User: The target is UPF0102 protein FYJ63_08430 from Mobiluncus.

Target sequence: MKTKVQPGRAAGRKPAGENRPSQGHYRDQLKIQRRAQKRFSRGNSSPRKNPHNRELGLAGEDMAVWFLEASGYEIVDRNWRCRIGEVDIVALTPEMQLAFVEVKTRSSHRHGTPGEAITYPKLSRMRRVMGAWFSAHEAPPHRGVRLDLVSVDWDGQGTPTISHRKGLK

Starting binder: MKKIIEIKETKSGGIRITIKTSKNDTEYIFHKKKGIDNFMLIEKDKDDPDKTYKASLATLEDLEKVLQ

Structure prediction before any mutation:
Amino acid sequence: MKTKVQPGRAAGRKPAGENRPSQGHYRDQLKIQRRAQKRFSRGNSSPRKNPHNRELGLAGEDMAVWFLEASGYEIVDRNWRCRIGEVDIVALTPEMQLAFVEVKTRSSHRHGTPGEAITYPKLSRMRRVMGAWFSAHEAPPHRGVRLDLVSVDWDGQGTPTISHRKGLK
Amino acid sequence: MKKIIEIKETKSGGIRITIKTSKNDTEYIFHKKKGIDNFMLIEKDKDDPDKTYKASLATLEDLEKVLQ
């Protein structure tokens, strides 16, 4: 039943069987939650941007994970890469859909503007990455699949806001 | 005013507080994660599970306001 295939080595360089990452992802989720709180709740005059990495991007993905967890989603995988592309979050919904989630973090659209539309070529690539993910992983029980967008808008002041588009087509 | 409050532990290990009142059409979800002082607040339509009005970080004061 479990697959030991060495899938998409370029997508993270990890053996699928060794990296059946559901356990590791739980620990990573805990760390991510603590980082997100530190960035958003510490009261600096703006979100802290650390030059070591794209701190805004990390904060945005952490917020997206928390939002999905608060919505009842179970995180299955994060930041999976293959030679075709990458997926930011794979999560199982309460309705047993396996959602492949793109996360966009923006600082310029906080006034209610919806996130950017996903272009048809990007959507096509997301579907191809989804197929590669299934070749590389033993998916949890699910009744269907879905492509989603989570947008995190932060203007450097106030509370960041999150939007969720379910079922991109 | 009628107020329905549901409290559940989530699979991720946090606490989810769902609040519905007769005063408006909004269902409020406050999610508290261990080790984090803030809440994730999701404001949705009571009757349409796919209609979310807002999602953001929130404080205990925000929770208290919704409970009042």
């Amino acid at each position: 039943m479990k697959t030991k295939v060495q899938p998409g080595r370029a997508a993270g360089r990890k053996p699928a069987g060794e990296n059946r990452p559901s356990q590791g992802h739980y620990r990573d989720q805990l760390k991510i939650q603590r980082r997100a709180q530190k960035r958003f709740s510490r009261g600096n005059s703006s979100p802290r941007k650390n030059p070591h990495n794209r701190e805004l991007g990390l904060a945005g993905e952490d917020m997206a994970v928390w939002f999905l967890e608060a919505s009842g989603y179970e995180i299955v995988d994060r930041n999976w890469r293959c030679r075709i592309g990458e997926v930011d979050i794979v999560a199982l919904t309460p309705e047993m859909q396996l959602a492949f989630v793109e996360v966009k973090t923006r600082s310029s659209h906080r006034h209610g503007t919806p996130g950017e539309a996903i272009t048809y070529p990007k959507l096509s690539r997301m579907r191809r990455v989804m197929g590669a993910w299934f070749s590389a992983h033993e998916a949890p029980p699910h009744r269907g699949v879905r492509l989603d967008l989570v947008s995190v808008d932060w203007d450097g002041q106030g509370t960041p806001t999150i939007s969720h588009r379910k079922g991109l087509k | 005013m009628k107020k329905i409050i549901e409290i559940k532990e989530t699979k991720s290990g946090g606490i989810r507080i769902t609040i519905k009142t007769s005063k408006n059409d909004t269902e409020y979800i406050f999610h508290k994660k261990k080790g984090i002082d803030n809440f994730m607040l999701i404001e949705k339509d009571k009757d349409d599970p796919d209609k979310t009005y807002k999602a953001s970080l929130a404080t205990l004061e925000d929770l208290e306001k919704v409970l009042q």

Model: All structures and outcomes here are a model's predictions, plausible but untested by experiment.

User: The first mutant changes the binder by I42V and D50E. Ile42 rests against target Phe67, Ala70 and Ser71, and Asp50 forms a salt bridge with target Lys166. What happens?

Model: The modelled interface deteriorates, so the starting design remains the parent. Val42 reaches only Phe67, Glu50 loses the bridge, and binder Ser12 leaves target Glu69. Any of these losses could contribute.

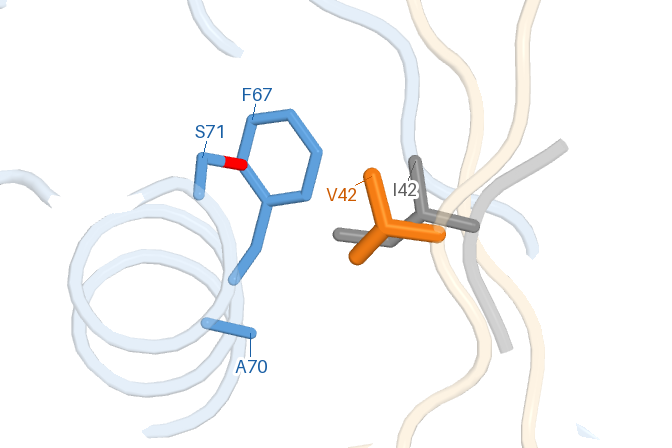
I42V beside target Phe67, Ala70 and Ser71, with the old side chain gray, the new one orange and target residues blue. In every panel, a dashed line is a polar contact in that particular model; some don't hold up in repeat predictions, and the text doesn't count them.

User: What about A55G with L57I, both in the fifth strand? Ala55 touches target Phe67 and Ile162, sharing a backbone hydrogen bond with the latter. Leu57 touches target Met63, Trp66 and Pro160.

Model: Predicted affinity is higher, and this becomes the parent. The binder shifts, with Gly55 keeping the backbone bond and Ile57 contacting Trp66 and Pro160. Removing a methyl group may let the strands settle together, though neither change is tried alone.

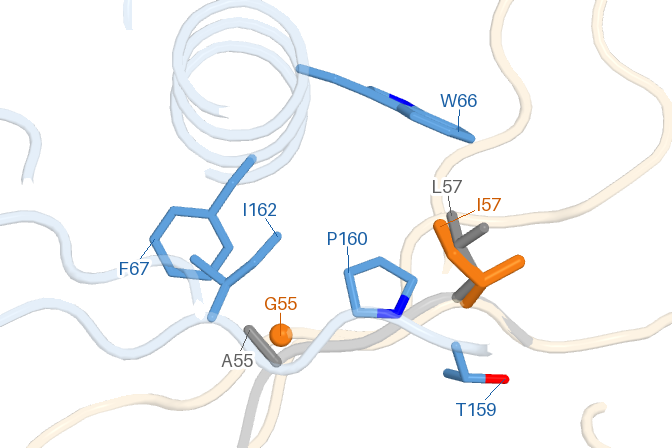
A55G and L57I near target Trp66, Phe67, Pro160 and Ile162, with the old binder overlaid on the new pose.

User: And S12N with H31W? Ser12 lies against target Glu69, while His31 hydrogen-bonds to target Trp66 and touches Ala70.

Model: The pair is predicted to weaken binding and is dropped. In a shifted pose, Asn12 only grazes Glu69, and Trp31 covers Trp66, Glu69 and Ala70 without the hydrogen bond. New bonds form elsewhere, so the contacts give no clear cause.

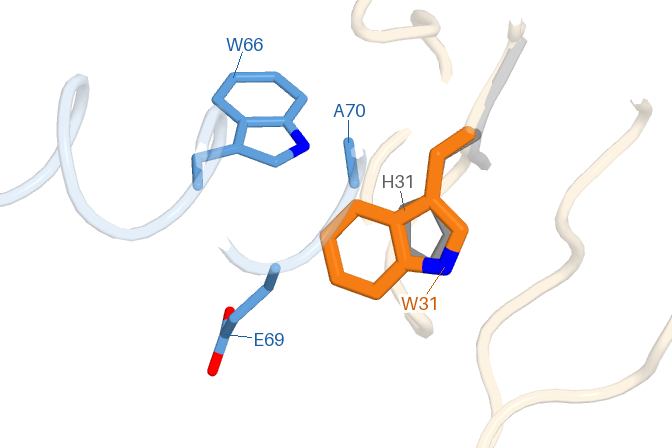
H31W by target Trp66, Glu69 and Ala70, with the old binder superposed on the new pose.

User: How do I5F and I57V fare? Ile5 has no lasting target contact, and Ile57 meets target Trp66 and Pro160.

Model: This mutant is inferior by the score. The binder moves, Phe5 makes no contact, and Val57 retains only Pro160. Valine is probably too short to reach Trp66.

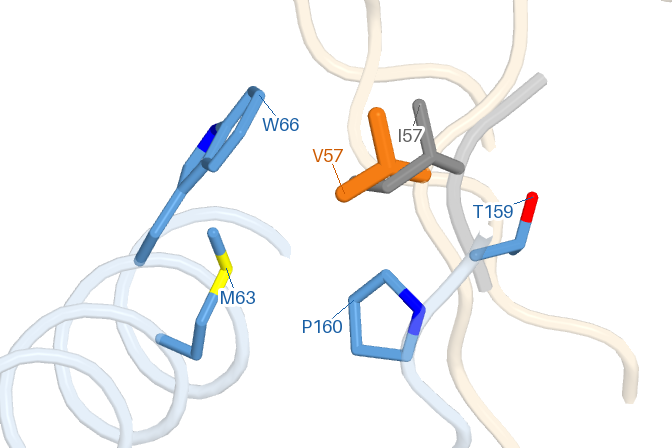
I57V among target Met63, Trp66, Thr159 and Pro160.

User: Take K33E and F39P. Lys33 leans on target Trp66 and pairs with Glu69, while Phe39 just brushes Trp66.

Model: Predicted affinity is far lower, and the model cannot place the binder reliably. Glu33 could repel Glu69, and proline, lacking a backbone NH, could disrupt the fourth strand.

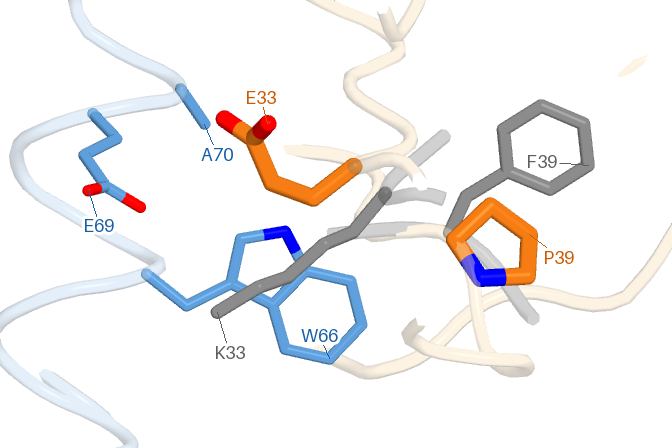
K33E and F39P laid onto the parent's pose, near target Trp66, Glu69 and Ala70.

User: What of M1D and M40Y? Met1 has no stable contact, and Met40 nestles among target Trp66, Phe67, Ala70 and Ile162.

Model: The modelled interface deteriorates sharply, leaving no dependable pose. A rigid, polar tyrosine may not fit where flexible methionine does, although Asp1 cannot be ruled out.

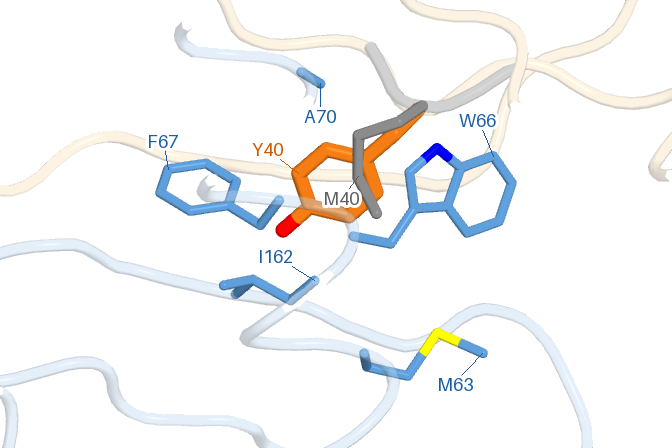
M40Y laid onto the parent's pose, amid target Met63, Trp66, Phe67, Ala70 and Ile162.

User: Suppose we make K3F and S12Y. Lys3 does not engage the target, and Ser12 contacts target Glu69.

Model: The mutant is predicted to bind more weakly, so the parent stays. Phe3 remains unengaged, while Tyr12 touches Glu69 and target Phe40. The binder shifts, and its Arg16 gains a bond to Glu69's backbone, but Ile57 loses target Pro160. The larger ring may displace useful packing.

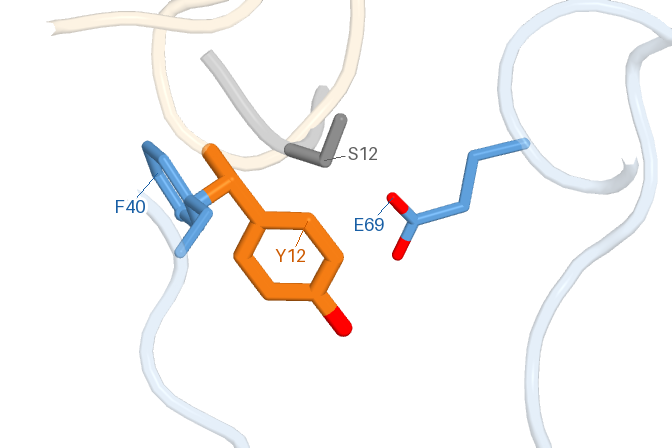
S12Y near target Phe40 and Glu69, with the old binder overlaid on the new pose.

User: How about D47S and Y53D? Asp47 has no persistent contact. Tyr53 shares a backbone hydrogen bond with target His164 and lies against Lys166.

Model: The modelled interface improves, and both changes carry forward. The pose adjusts, and Asp53 keeps the backbone bond while forming a salt bridge with Lys166. That charge pairing is the likelier cause, since Ser47 makes no steady contact.

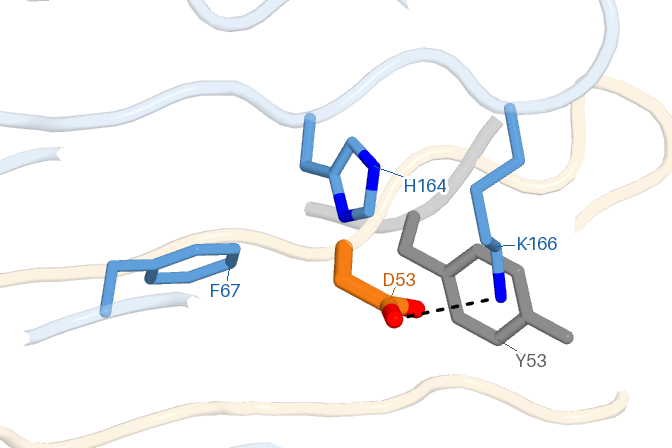
Y53D with target Phe67, His164 and Lys166.

User: Now I42V is paired with T52P. Ile42 touches target Phe67, Ala70 and Ser71, while Thr52 skims target Ser163, His164 and Arg165.

Model: Together they are predicted to strengthen binding, giving a new parent. The binder repositions: Val42 holds Phe67 and Ala70, Pro52 rests on Arg165, and His31 gains target Glu69. Proline may steady its loop. I42V also appears in an inferior mutant, so its effect seems to depend on the accompanying changes.

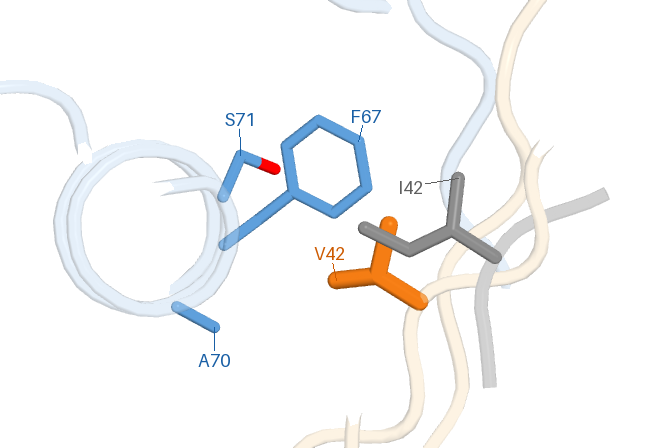
I42V next to target Phe67, Ala70 and Ser71.

User: What do K54I and E61R do? Lys54 grazes target Phe67, Ile162 and Ser163, and Glu61, in the binder's helix, has no regular contact.

Model: Predicted affinity is about the same, and the parent is retained. Ile54 settles against Ser163, apparently to little effect, and Arg61 finds no target partner.

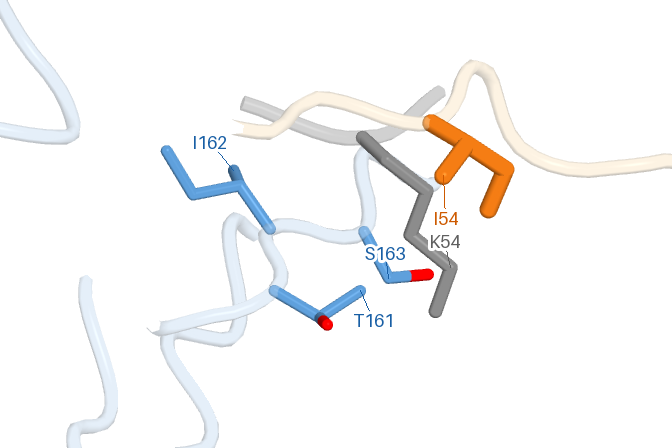
K54I alongside target Thr161, Ile162 and Ser163.

User: And V42A with A58L? Val42 contacts target Phe67 and Ala70, while Ala58 has no lasting contact.

Model: Predicted affinity is lower. Ala42 keeps only Phe67, and Leu58 hardly reaches target Thr159. Neighboring contacts rearrange, with some gained and others lost. Alanine probably underfills this hydrophobic spot.

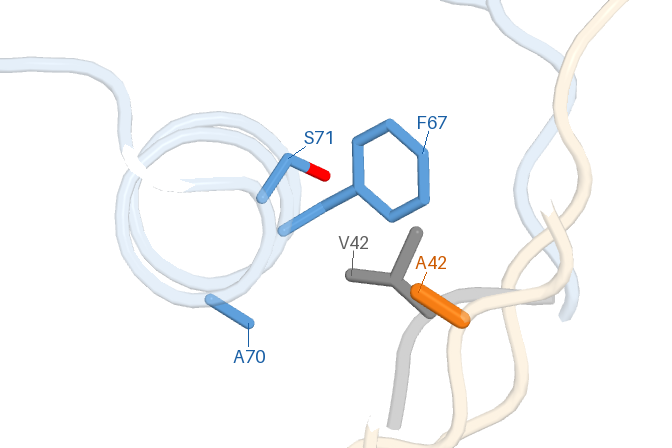
V42A facing target Phe67, Ala70 and Ser71.

User: Consider K44Y and G55W. Lys44 brushes target Ser71, and Gly55 makes its backbone bond with target Ile162.

Model: This mutant is far inferior by the score, with no trustworthy pose. Tryptophan likely has no room between the paired strands and target Phe67, though Tyr44 may contribute.

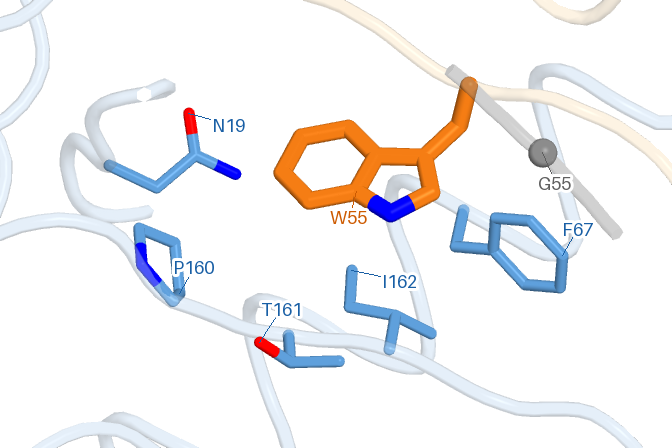
G55W near target Phe67, Pro160, Thr161 and Ile162.

User: What follows from E9I and P52E? Glu9 has no steady partner on the target, and Pro52 lies on target Arg165.

Model: The score hardly moves, so neither is kept. Ile9 makes no contact. Glu52 forms a salt bridge with Arg165, hydrogen-bonds to target Ser163 and touches His164. The cost of shedding water and losing proline's rigidity may offset these gains.

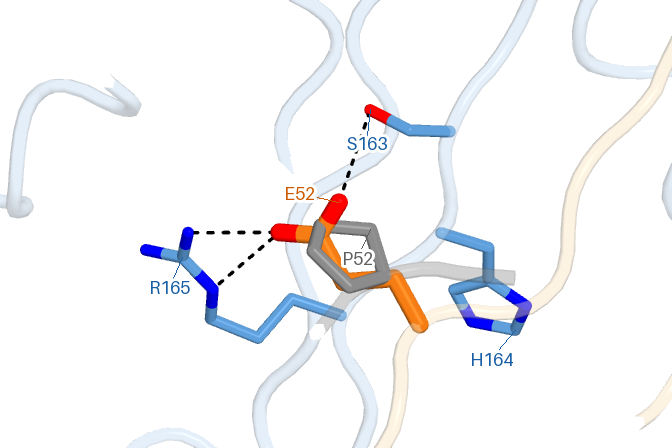
P52E beside target Ser163, His164 and Arg165.

User: How does I36E with F39Y compare? Ile36 rests on target Trp66, which Phe39 only skims.

Model: It is predicted to bind about as tightly as the parent, which stays. Glu36 loses Trp66, Tyr39 still skims it, and binder His31 adds a backbone hydrogen bond to it. The Ile36 contact appears dispensable.

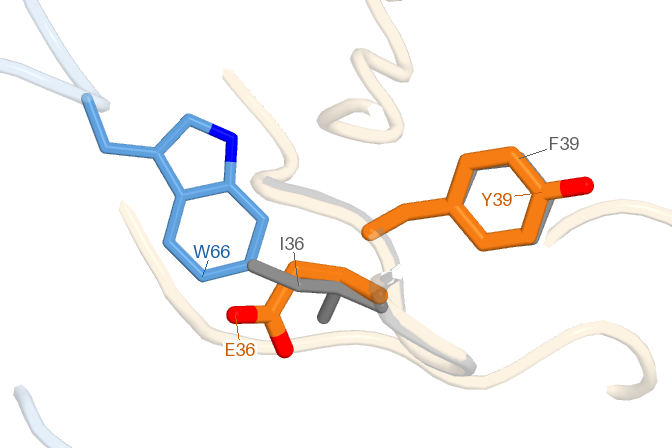
I36E and F39Y around target Trp66.

User: What about H31Y and A58G? His31 hydrogen-bonds to target Trp66 and touches Glu69 and Ala70. Ala58 has no stable contact.

Model: Predicted affinity is essentially unchanged, and the parent stands. In a shifted pose, Tyr31 lies against all three without the hydrogen bond, Gly58 is unengaged, and Val42 loses Ala70. Ring packing may substitute for the bond.

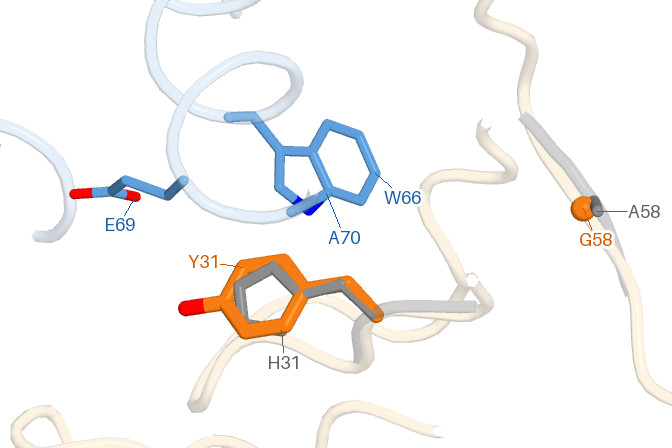
H31Y and A58G with target Trp66, Glu69 and Ala70, the old binder superposed on the new pose.

User: And F39L with E61K? Phe39 grazes target Trp66, and Glu61 has no regular contact.

Model: The mutant is level with the parent by the score and is not adopted. Leu39 also grazes Trp66, Lys61 finds no partner, and His31 loses target Glu69. Both changed positions seem peripheral.

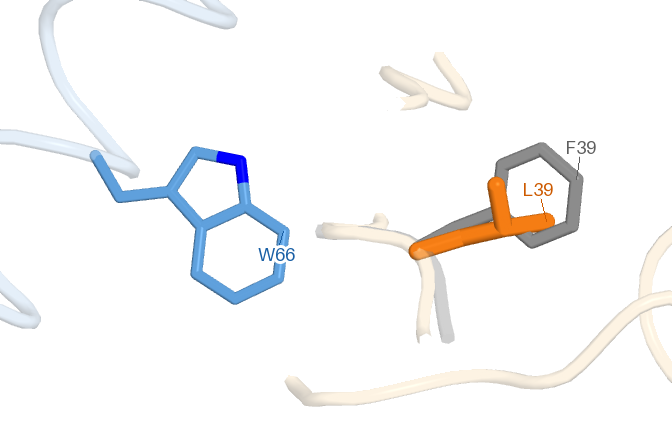
F39L close to target Trp66.

User: Take V42Q and A58Y. Val42 sits against target Phe67 and Ala70, while Ala58 is unengaged.

Model: These changes are predicted to weaken binding greatly. Gln42 keeps both contacts and hydrogen-bonds to Phe67's backbone and target Ser71, while Tyr58 meets target Thr159. However, the binder shifts, and Met40, His31 and Ile57 each lose a contact. New bonds elsewhere apparently cannot repay disturbed packing and a polar group in a hydrophobic patch.

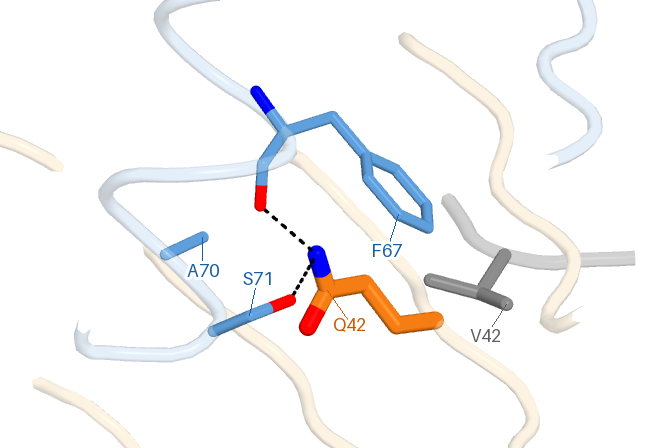
V42Q against target Phe67, Ala70 and Ser71.

User: What happens with P52S and G55I? Pro52 contacts target Arg165, and Gly55 has the backbone bond to target Ile162.

Model: The mutant is predicted to bind much more weakly. Ser52 loses its contact, and Ile55 presses on target Phe67 and Ile162 without the backbone bond. As the binder moves, Met40 leaves Ile162 and Arg16 loses its bonds to target Glu69 and Ala70. Bulk at position 55 probably pries the strands apart.

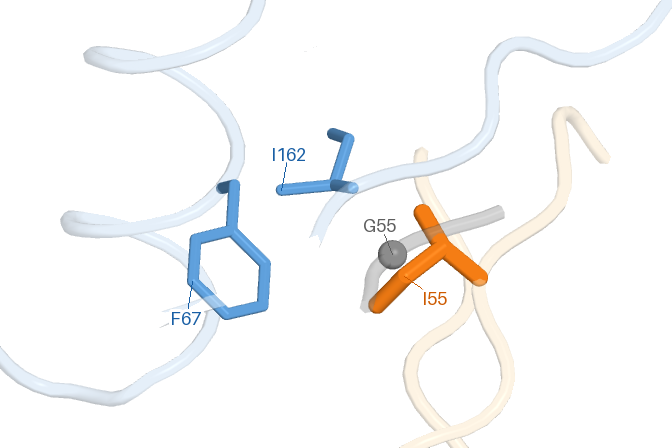
G55I by target Phe67 and Ile162.

User: How about R16H and F39I? Arg16 hydrogen-bonds to the backbone of target Glu69 and Ala70, and Phe39 brushes target Trp66.

Model: The modelled interface deteriorates, and the parent is kept. His16 bonds to and touches Ala70 but misses Glu69, Ile39 still brushes Trp66, and binder Lys44 gains target Ser71. Histidine likely lacks arginine's reach to both backbone carbonyls.

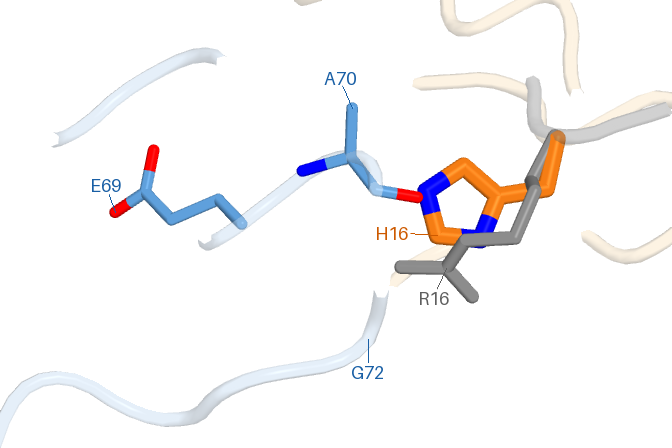
R16H near target Glu69, Ala70 and Gly72, with the old binder overlaid on the new pose.

User: Which design comes out best, and what does this target want?

Model: It carries I42V, D47S, T52P, Y53D, A55G and L57I. It is far superior to the start by the score, and its interface is predicted with confidence.

Final binder: MKKIIEIKETKSGGIRITIKTSKNDTEYIFHKKKGIDNFMLVEKDKSDPDKPDKGSIATLEDLEKVLQ

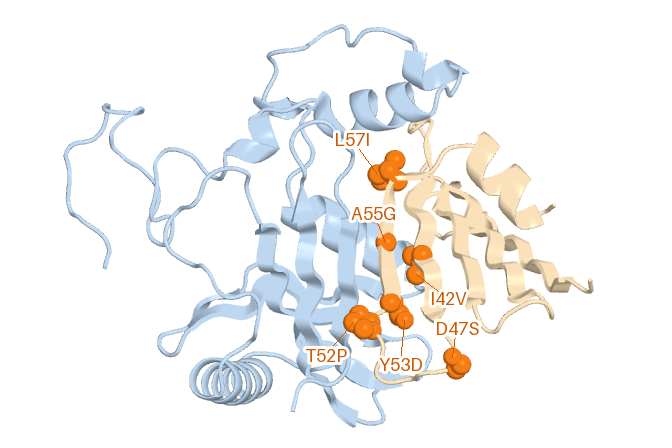
The final complex, with the target pale blue, the binder pale orange and the changed side chains as orange spheres.

The predictions favor hydrophobic packing on the target helix bearing Trp66, Phe67 and Ala70, together with backbone pairing to the strand bearing Ile162 and His164. Because the changes come in pairs, individual preferences are inferences.

On the binder, the favored core is flexible methionine at 40, valine or isoleucine at 42, and isoleucine at 57 reaching target Trp66. Glycine at 55 leaves room for strand pairing, and aspartate at 53 complements target Lys166. Arginine at 16 bonds to the helix backbone, lysine at 33 lies on Trp66, histidine or tyrosine suits 31, and proline or glutamate suits 52.

The predictions argue against bulk at 55, tyrosine at 40, alanine or glutamine at 42, valine at 57, and acidic 33 combined with proline at 39. Extra contacts seem to offer little when they disturb the central packing or the paired strands.